Antibody design against a Paenibacillus Rieske (2Fe-2S) protein

Target sequence: MKRYLVAKSSDLPEGGRKLADVNGVQIGLFRLGEDYYAWRNMCPHMAAPACRGEVCGTRLPSMVYEYDYGMEGQVLRCPWHGWEFDLRTGRHLVDANVKLIGYKVETEQDQIYVWAP

Starting antibody Fv: VH: QVQLVQSGAEVKKPGASVKVSCRASGYTGRYSVYSWVRQAPGQGLEWMGWIFPSTDYSDYSQKLQGRVTMTTDTSTNTVYMELRTLQSDDTAVYYCARESAPPPPSPEEESEEVWGQGTTVTVSS VL: DVVMTQSPLSLPVTLGQPASISCRSSQSLDDKDFPTILNWFQQGPGQSPRRLIYKVSNRDSGVPDRFSGSGSGTDFTLKISRVEAEDVGVYYCMQMWGGKFTFGGGTKVEIK

Co-folded model of the target and the binder:
């Protein structure tokens, strides 16, 4: 495991993302508030470039004839088949046993690092 | 039932460009991918690239990088493939293909893949 | 560039008999963290291609169960347990690695 400098926090606005090549693997680095999350750019369904998808919210369970929308800015939606993942945990919203591949993120002052093999 | 209808055959000279359209008719979901695949006469299939209409993200084969551009017009459910600086070995049938599936939590996890009829592009001097 | 090599190039088969098509990649398609992306396509005479198998062994909807896929690493196989007249055509494998797809050269199946 090695630590790779991926971004500066000053270059990554709130709700922003950056795709980076880390030792031959493309990852998406996402900012949510003061936290950062790194996911492999590969949807577990069909290997689509998941980190090229929309960051959005999702429809929540609701009563018949109601529409509840939540988790705005917390959902990554795969551009191919619309699979939705919790951006903080990487888990598929419908089947939590399905996950994005994640990487440990560290920040030191304004520098953001990702741990990868 | 989605159908893909491609634009008609084209004859081009070396050095020109061609732009082939692929229109989806019938019900279409917004989450799909279009791929372009070509087949030279008597030859096998060659993947050219793909494009995701939901985000306009596209990527291309290394061989064609720099010569091919794919775009979408979501208002007409149409995808375009433009190949520039044509050479005689670009003579082929050009296919578009669309794959989609309903997103989870849909109980039907089946994908639907459809192909256009093909567009013949002939490059001759 | 991942190169996919198919064999045989031509496969004459008697109706009702099995057929087996091989596809070999120039590098391993295994990923320790992800499923192997290797698909099979069929192209009938004068027709557009059709996907039969995705991710090595999963049949697409509407594909008869006489078609099966298997393999790992560099070696992959499509089997037809009992060939029917409608199975005539050219079969292609296709891999994905690093967001790029490549097809095999094709195998022509015909009834003898």
């Amino acid at each position: 495991m090695k630590r790779y400098l991926v971004a500066k926090s000053s270059d990554l606005p709130e709700g922003g993302r950056k795709l980076a090549d880390v030792n031959g693997v493309q990852i998406g680095l996402f900012r949510l508030g003061e936290d950062y999350y790194a996911w492999r750019n590969m949807c577990p369904h069909m290997a689509a470039p998941a980190c090229r998808g929309e960051v959005c919210g999702t429809r929540l369970p609701s009563m018949v004839y109601e529409y509840d929308y939540g988790m705005e800015g917390q959902v990554l939606r795969c551009p191919w088949h619309g699979w939705e993942f919790d951006l903080r945990t990487g888990r598929h919203l419908v089947d939590a046993n399905v996950k994005l591949i994640g990487y440990k993120v560290e920040t030191e002052q304004d520098q953001i690092y990702v741990w990868a093999p | 039932q989605v159908q893909l209808v491609q634009s008609g055959a084209e004859v081009k000279k070396p050095g020109a460009s061609v732009k082939v359209s692929c229109r989806a008719s019938g019900y279409t979901g917004r989450y799909s991918v279009y791929s372009w695949v070509r087949q030279a006469p008597g030859q096998g299939l060659e993947w050219m690239g793909w494009i995701f209409p939901s985000t306009d993200y596209s990527d291309y084969s290394q061989k064609l990088q720099g010569r091919v551009t794919m775009t979408t017009d979501t208002s007409t459910n149409t995808v375009y493939m433009e190949l520039r600086t044509l050479q005689s070995d670009d003579t082929a049938v050009y296919y578009c293909a669309r794959e989609s599936a309903p997103p989870p939590p849909s109980p039907e996890e089946e994908s639907e893949e459809v192909w256009g009829q093909g567009t013949t592009v002939t490059v001759s001097s | 560039d991942v190169v996919m090599t198919q064999s045989p190039l031509s496969l004459p088969v008697t109706l009702g008999q099995p057929a087996s098509i091989s596809c070999r990649s120039s590098q391993s398609l295994d990923d320790k963290d992800f499923p192997t992306i290797l698909n099979w396509f069929q192209q009938g005479p004068g027709q557009s291609p059709r996907r039969l198998i995705y991710k090595v062994s999963n049949r697409d909807s509407g594909v008869p169960d006489r078609f099966s896929g298997s393999g790992s690493g560099t070696d992959f196989t499509l089997k037809i347990s009992r060939v029917e007249a409608e199975d005539v055509g050219v079969y292609y494998c296709m891999q994905m690695w690093g967001g790029k797809f490549t097809f095999g050269g094709g195998t022509k199946v015909e009834i003898k």

The site consists mostly of target loops, including M42 to P49 and P79 to H81, with charged R40, R52, E54 and R77 nearby. Antibody residues are marked VH or VL, unmarked residues are the target's, and numbering is sequential along each chain. All structures and binding outcomes here are computed, not measured. Each variant is made from, and compared with, the incumbent, the best design so far.

Q: VH F52, in CDR-H2, rests against P49, P79 and W80. What does VH F52N do?

A: The variant ranks worse and cannot be placed reliably on the target. A small polar amide probably covers these rings less well than phenylalanine.

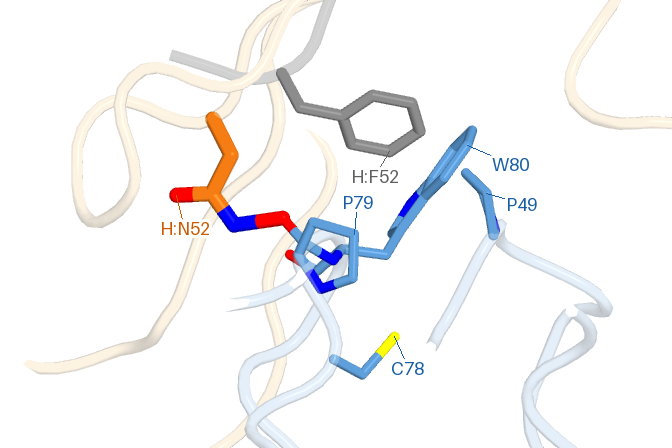
VH F52N near target P49, P79 and W80, with the old side chain gray, the new orange and the target blue. These views use one predicted model apiece and draw its polar contacts as dashes; the text follows the consensus of the predictions, so the two can differ.

Q: What about VH F52W at that same position, together with VH P102V, where the CDR-H3 proline grazes H81?

A: Predicted binding is far weaker, and the pose is uncertain. Tryptophan may be too bulky, or the loop may need proline's rigidity.

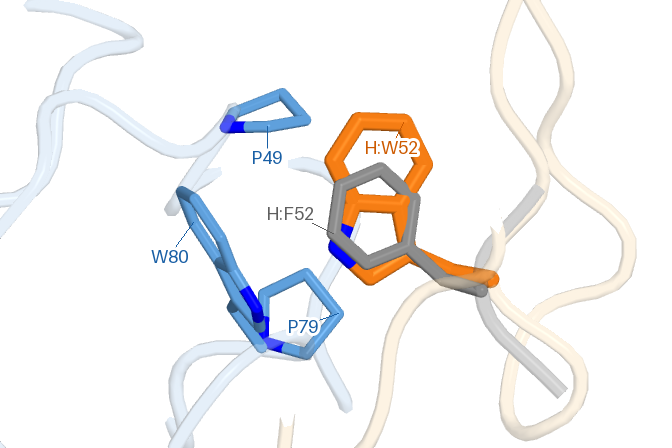
VH F52W beside target P49, P79 and W80.

Q: VH V33, in CDR-H1, lies against W80. How does VH V33G fare?

A: It ranks better and becomes the incumbent. Glycine only brushes W80, while VH E99 gains contact with H81 and VH Y31 leaves P79. Removing the branched side chain may give W80 room to settle.

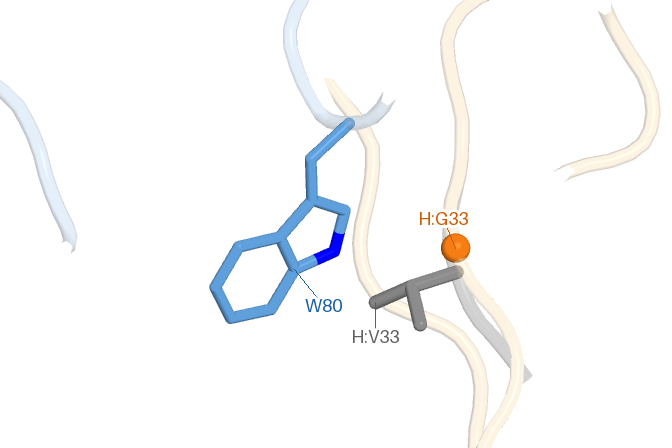
VH V33G beside target W80.

Q: VH G33 skims W80, and VH S111 in CDR-H3 skims H81. What follows from VH G33S with VH S111L?

A: Predicted binding is stronger, so both carry forward. Serine, still small, hydrogen-bonds to W80, and leucine meets M46, a suitably nonpolar partner. Either could explain the gain.

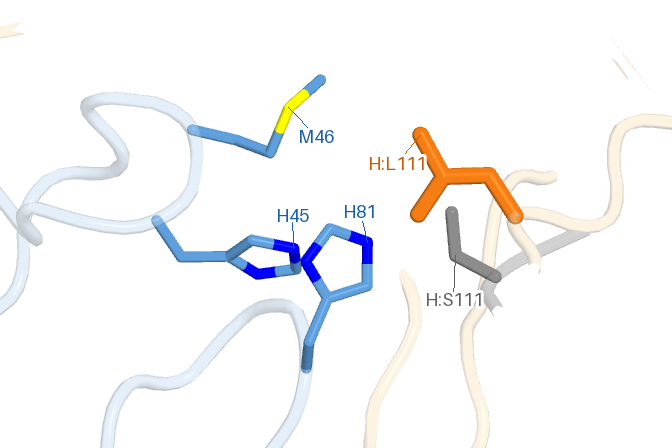
VH S111L near target H45, M46 and H81.

Q: VH R30 grazes E54, VH Y31 hydrogen-bonds to R77 and lines the stretch through G82, and VH E99 hydrogen-bonds to W80 and H81. How do VH R30G, Y31L and E99W fare together?

A: They rank far worse, with no dependable pose. Losing polar partners for R77 and H81 could be responsible, as could tryptophan's bulk.

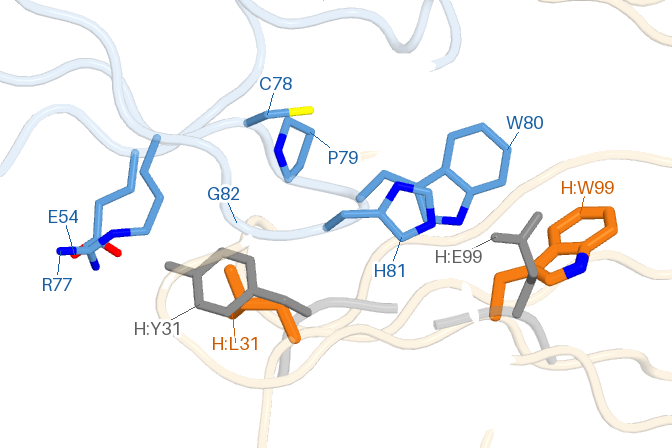
VH Y31L and E99W overlaid on the incumbent's pose, near target R77, W80 and H81.

Q: VH S33 hydrogen-bonds to W80, VH F52 covers P49, P79 and W80, and VH L111 touches M46. What happens with VH S33N, F52N and L111E?

A: Predicted binding is much weaker. VH N52 hydrogen-bonds to the P79 backbone and VH E111 to H45, but VH N33 and VH S32 lack the earlier hydrogen bonds to W80. The new bonds apparently cannot repay these losses and the missing aromatic ring.

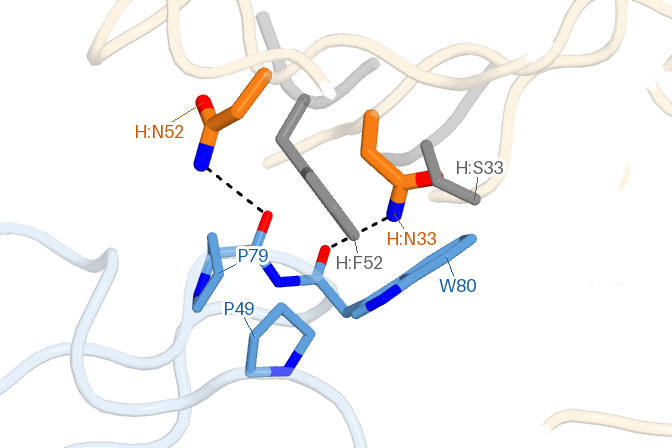
VH F52N and S33N near target P49, P79 and W80.

Q: VH T55, in CDR-H2, sits against G53. What is the effect of VH T55V?

A: The rank is about the same, and the incumbent stays. The similarly shaped valine touches G53 and also P79, suggesting that threonine's hydroxyl contributes little.

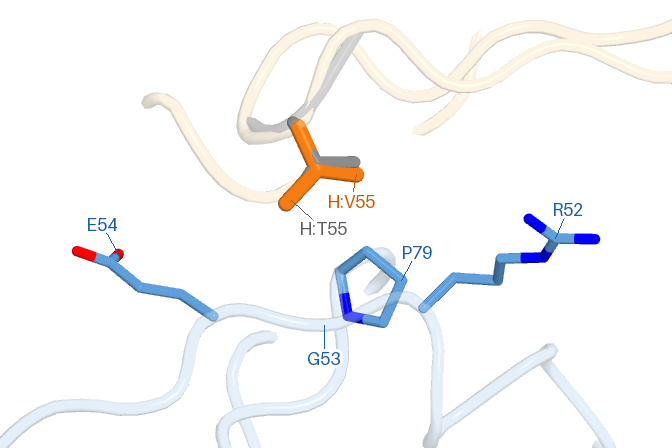
VH T55V near target G53 and P79.

Q: VH R30 makes only glancing contact with E54. What does VH R30K do?

A: Predicted binding is essentially unchanged, so arginine remains. Lysine keeps the positive charge and just brushes E54 and P79, probably making the two interchangeable in this design.

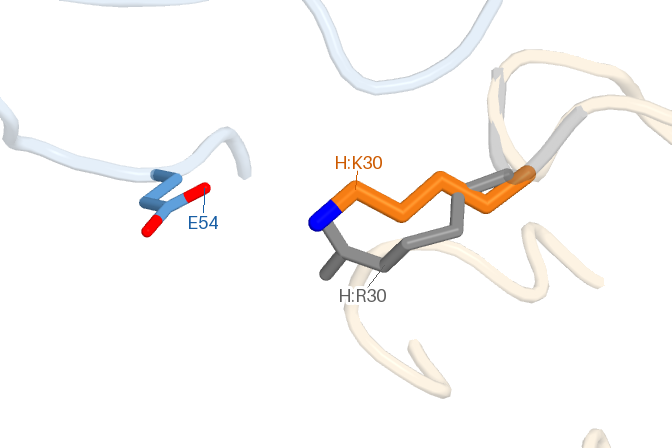
VH R30K beside target E54.

Q: VH S33 hydrogen-bonds to W80, VH T55 touches G53, and VH D56 has no lasting target contact. How does combining VH S33G, T55V and D56G turn out?

A: This variant ranks better and takes over as incumbent. VH G33 gives up the hydrogen bond, VH V55 keeps G53, VH G56 stays clear of the target, and VH L111 adds H81. The contacts do not readily explain the gain. Valine alone was neutral, so the glycines may help the loops adjust.

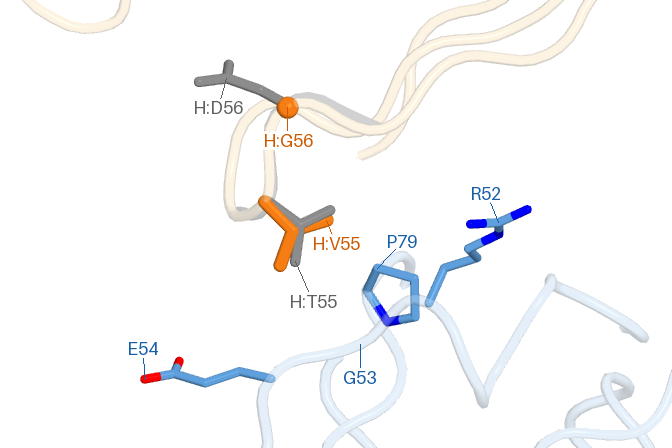
VH T55V and D56G near target R52, G53 and E54.

Q: VH Y31 hydrogen-bonds to R77 and touches H81 and G82, VH E109 in CDR-H3 hydrogen-bonds to H45, and VL F34 in CDR-L1 covers M42, P44 and I101. What comes of VH Y31D, VH E109G and VL F34G?

A: Predicted binding is stronger, and all three are kept. VH D31 forms a salt bridge with R77, and VH R30 gains one with E54. The glycines surrender nearly all their predecessors' contacts, while VL P35 reaches M42. Charge pairing is a plausible cause, though no mutation is tested alone.

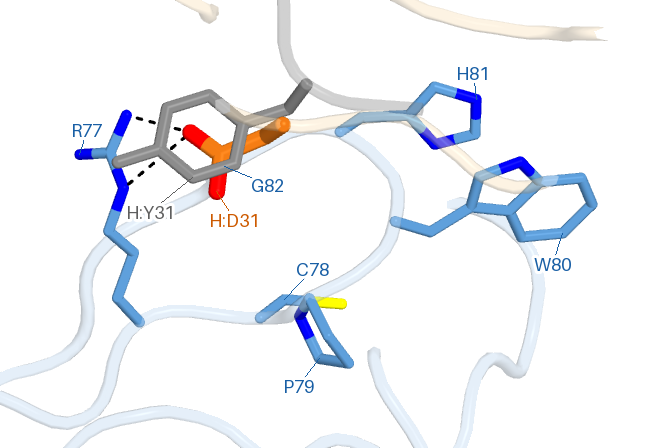
VH Y31D near target R77, H81 and G82.

Q: VH S32 shares a backbone hydrogen bond with W80, VH P107 in CDR-H3 touches W83 and D95, and framework VL Y54 lies against M46. How do VH S32M, VH P107L and VL Y54D compare?

A: The result ranks far worse. VH M32 touches H81, VH L107 adds H92, and VL D54 still meets M46, but the backbone bonds from VH 32 and VH E99 to W80 vanish, as does the salt bridge to E54. Those losses may matter, and aspartate is a poor chemical match for methionine.

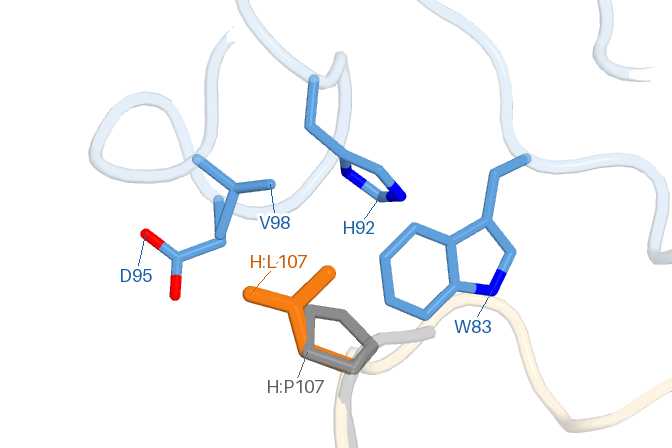
VH P107L near target W83, H92 and D95.

Q: VH W50, in CDR-H2, contacts P49 and W80, while VH S100 in CDR-H3 grazes H81. What do VH W50L and S100T do?

A: The variant ranks about level, and the incumbent stands. Leucine loses steady contact, threonine brushes W80 and H81, and VH E99 gains hydrogen bonds to both. Those bonds may offset the missing ring.

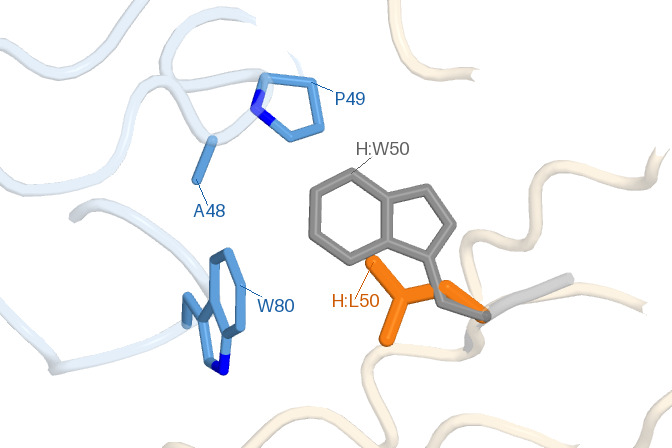
VH W50L near target P49 and W80.

Q: VH Y57, in CDR-H2, lies against P49 and R52, and VH L111 against M46 and H81. What is the outcome of VH Y57F with L111S?

A: Predicted binding hardly moves, so neither is adopted. Phenylalanine preserves tyrosine's contacts, suggesting the hydroxyl is dispensable. Serine only skims its neighbors, but VL P35 picks up M46, perhaps compensating.

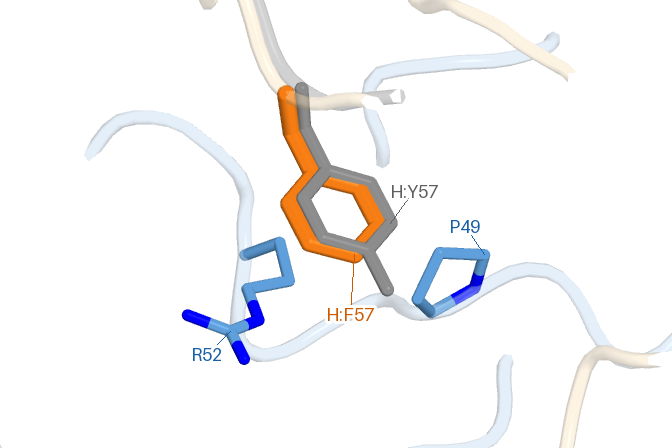
VH Y57F beside target P49 and R52.

Q: VH G33 brushes W80, VH S100 brushes H81, and VL Y54 rests on M46. How do VH G33F, VH S100F and VL Y54Q perform?

A: Predicted binding is far weaker. VH F33 presses against W80 and H81, VH F100 adds little, and VL Q54 leaves M46. VH E99 also loses its backbone bond to W80. Crowding would fit the earlier preference for glycine at VH 33, but losing the VL tyrosine could also contribute.

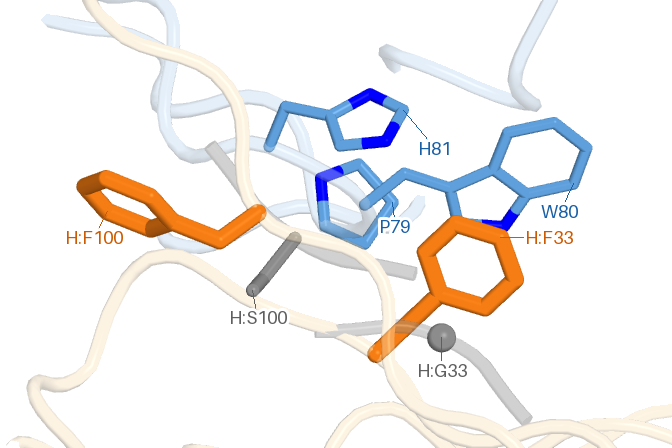
VH G33F and S100F near target P79, W80 and H81.

Q: VH R30 forms a salt bridge with E54 while close to the like-charged R77, and VL P35 in CDR-L1 touches M42 and P44. What results from VH R30P with VL P35Y?

A: The pair ranks far worse. Tyrosine extends to I101, but VH P30 loses the salt bridge and VL I37 leaves M46. The lost charge pair may be costly, and adding or removing a proline could reshape either loop.

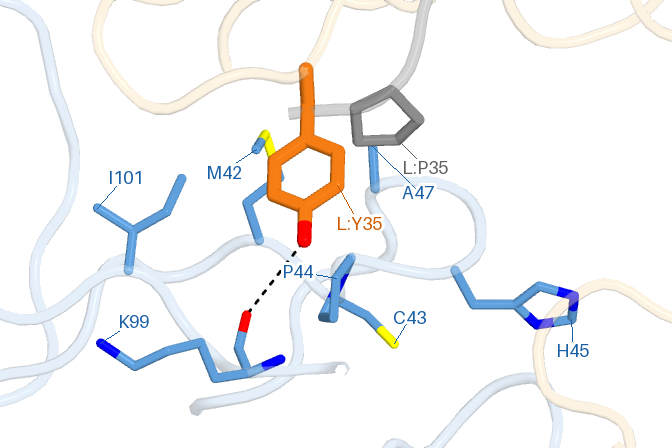
VL P35Y near target M42, P44 and I101.

The best design overall carries VH Y31D, V33G, T55V, D56G, E109G and S111L, plus VL F34G. It ranks far better than the start, with a confidently predicted interface.

Final sequence: VH: QVQLVQSGAEVKKPGASVKVSCRASGYTGRDSGYSWVRQAPGQGLEWMGWIFPSVGYSDYSQKLQGRVTMTTDTSTNTVYMELRTLQSDDTAVYYCARESAPPPPSPEGELEEVWGQGTTVTVSS VL: DVVMTQSPLSLPVTLGQPASISCRSSQSLDDKDGPTILNWFQQGPGQSPRRLIYKVSNRDSGVPDRFSGSGSGTDFTLKISRVEAEDVGVYYCMQMWGGKFTFGGGTKVEIK

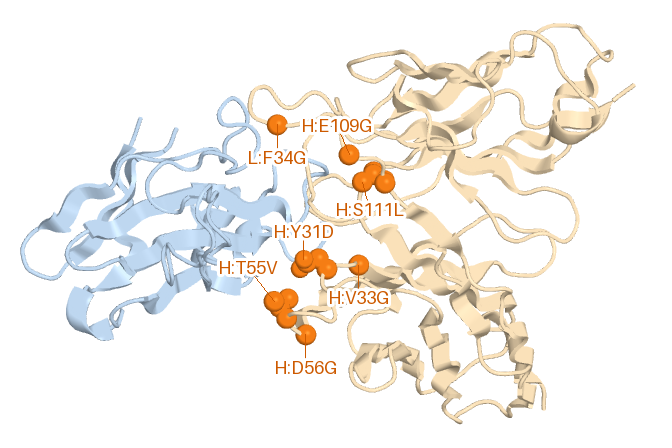
The final complex, with the target pale blue, the antibody pale orange and side chains changed from the start as orange spheres.

The predictions favor an interface built around W80, with phenylalanine at VH 52 against P49, P79 and W80, a very small residue at VH 33, and backbone hydrogen bonds to W80 from VH S32 and VH E99. Complementary charges surround it: VH D31 with R77, VH R30 with E54, and the unvaried VL D31 with R40. VL Y54 and VL P35 supply nonpolar cover for M46, M42 and P44. VH 50, 55, 57 and 111 appear more tolerant.

They disfavor asparagine at VH 52 and, less certainly because the mutations came in groups, tryptophan at VH 52 or 99, large side chains at VH 32 or 33, uncharged residues at VH 30, and replacing VL Y54 or VL P35. Added contacts are not predicted to pay when the hydrogen bonds to W80 or the salt bridges are lost along the way.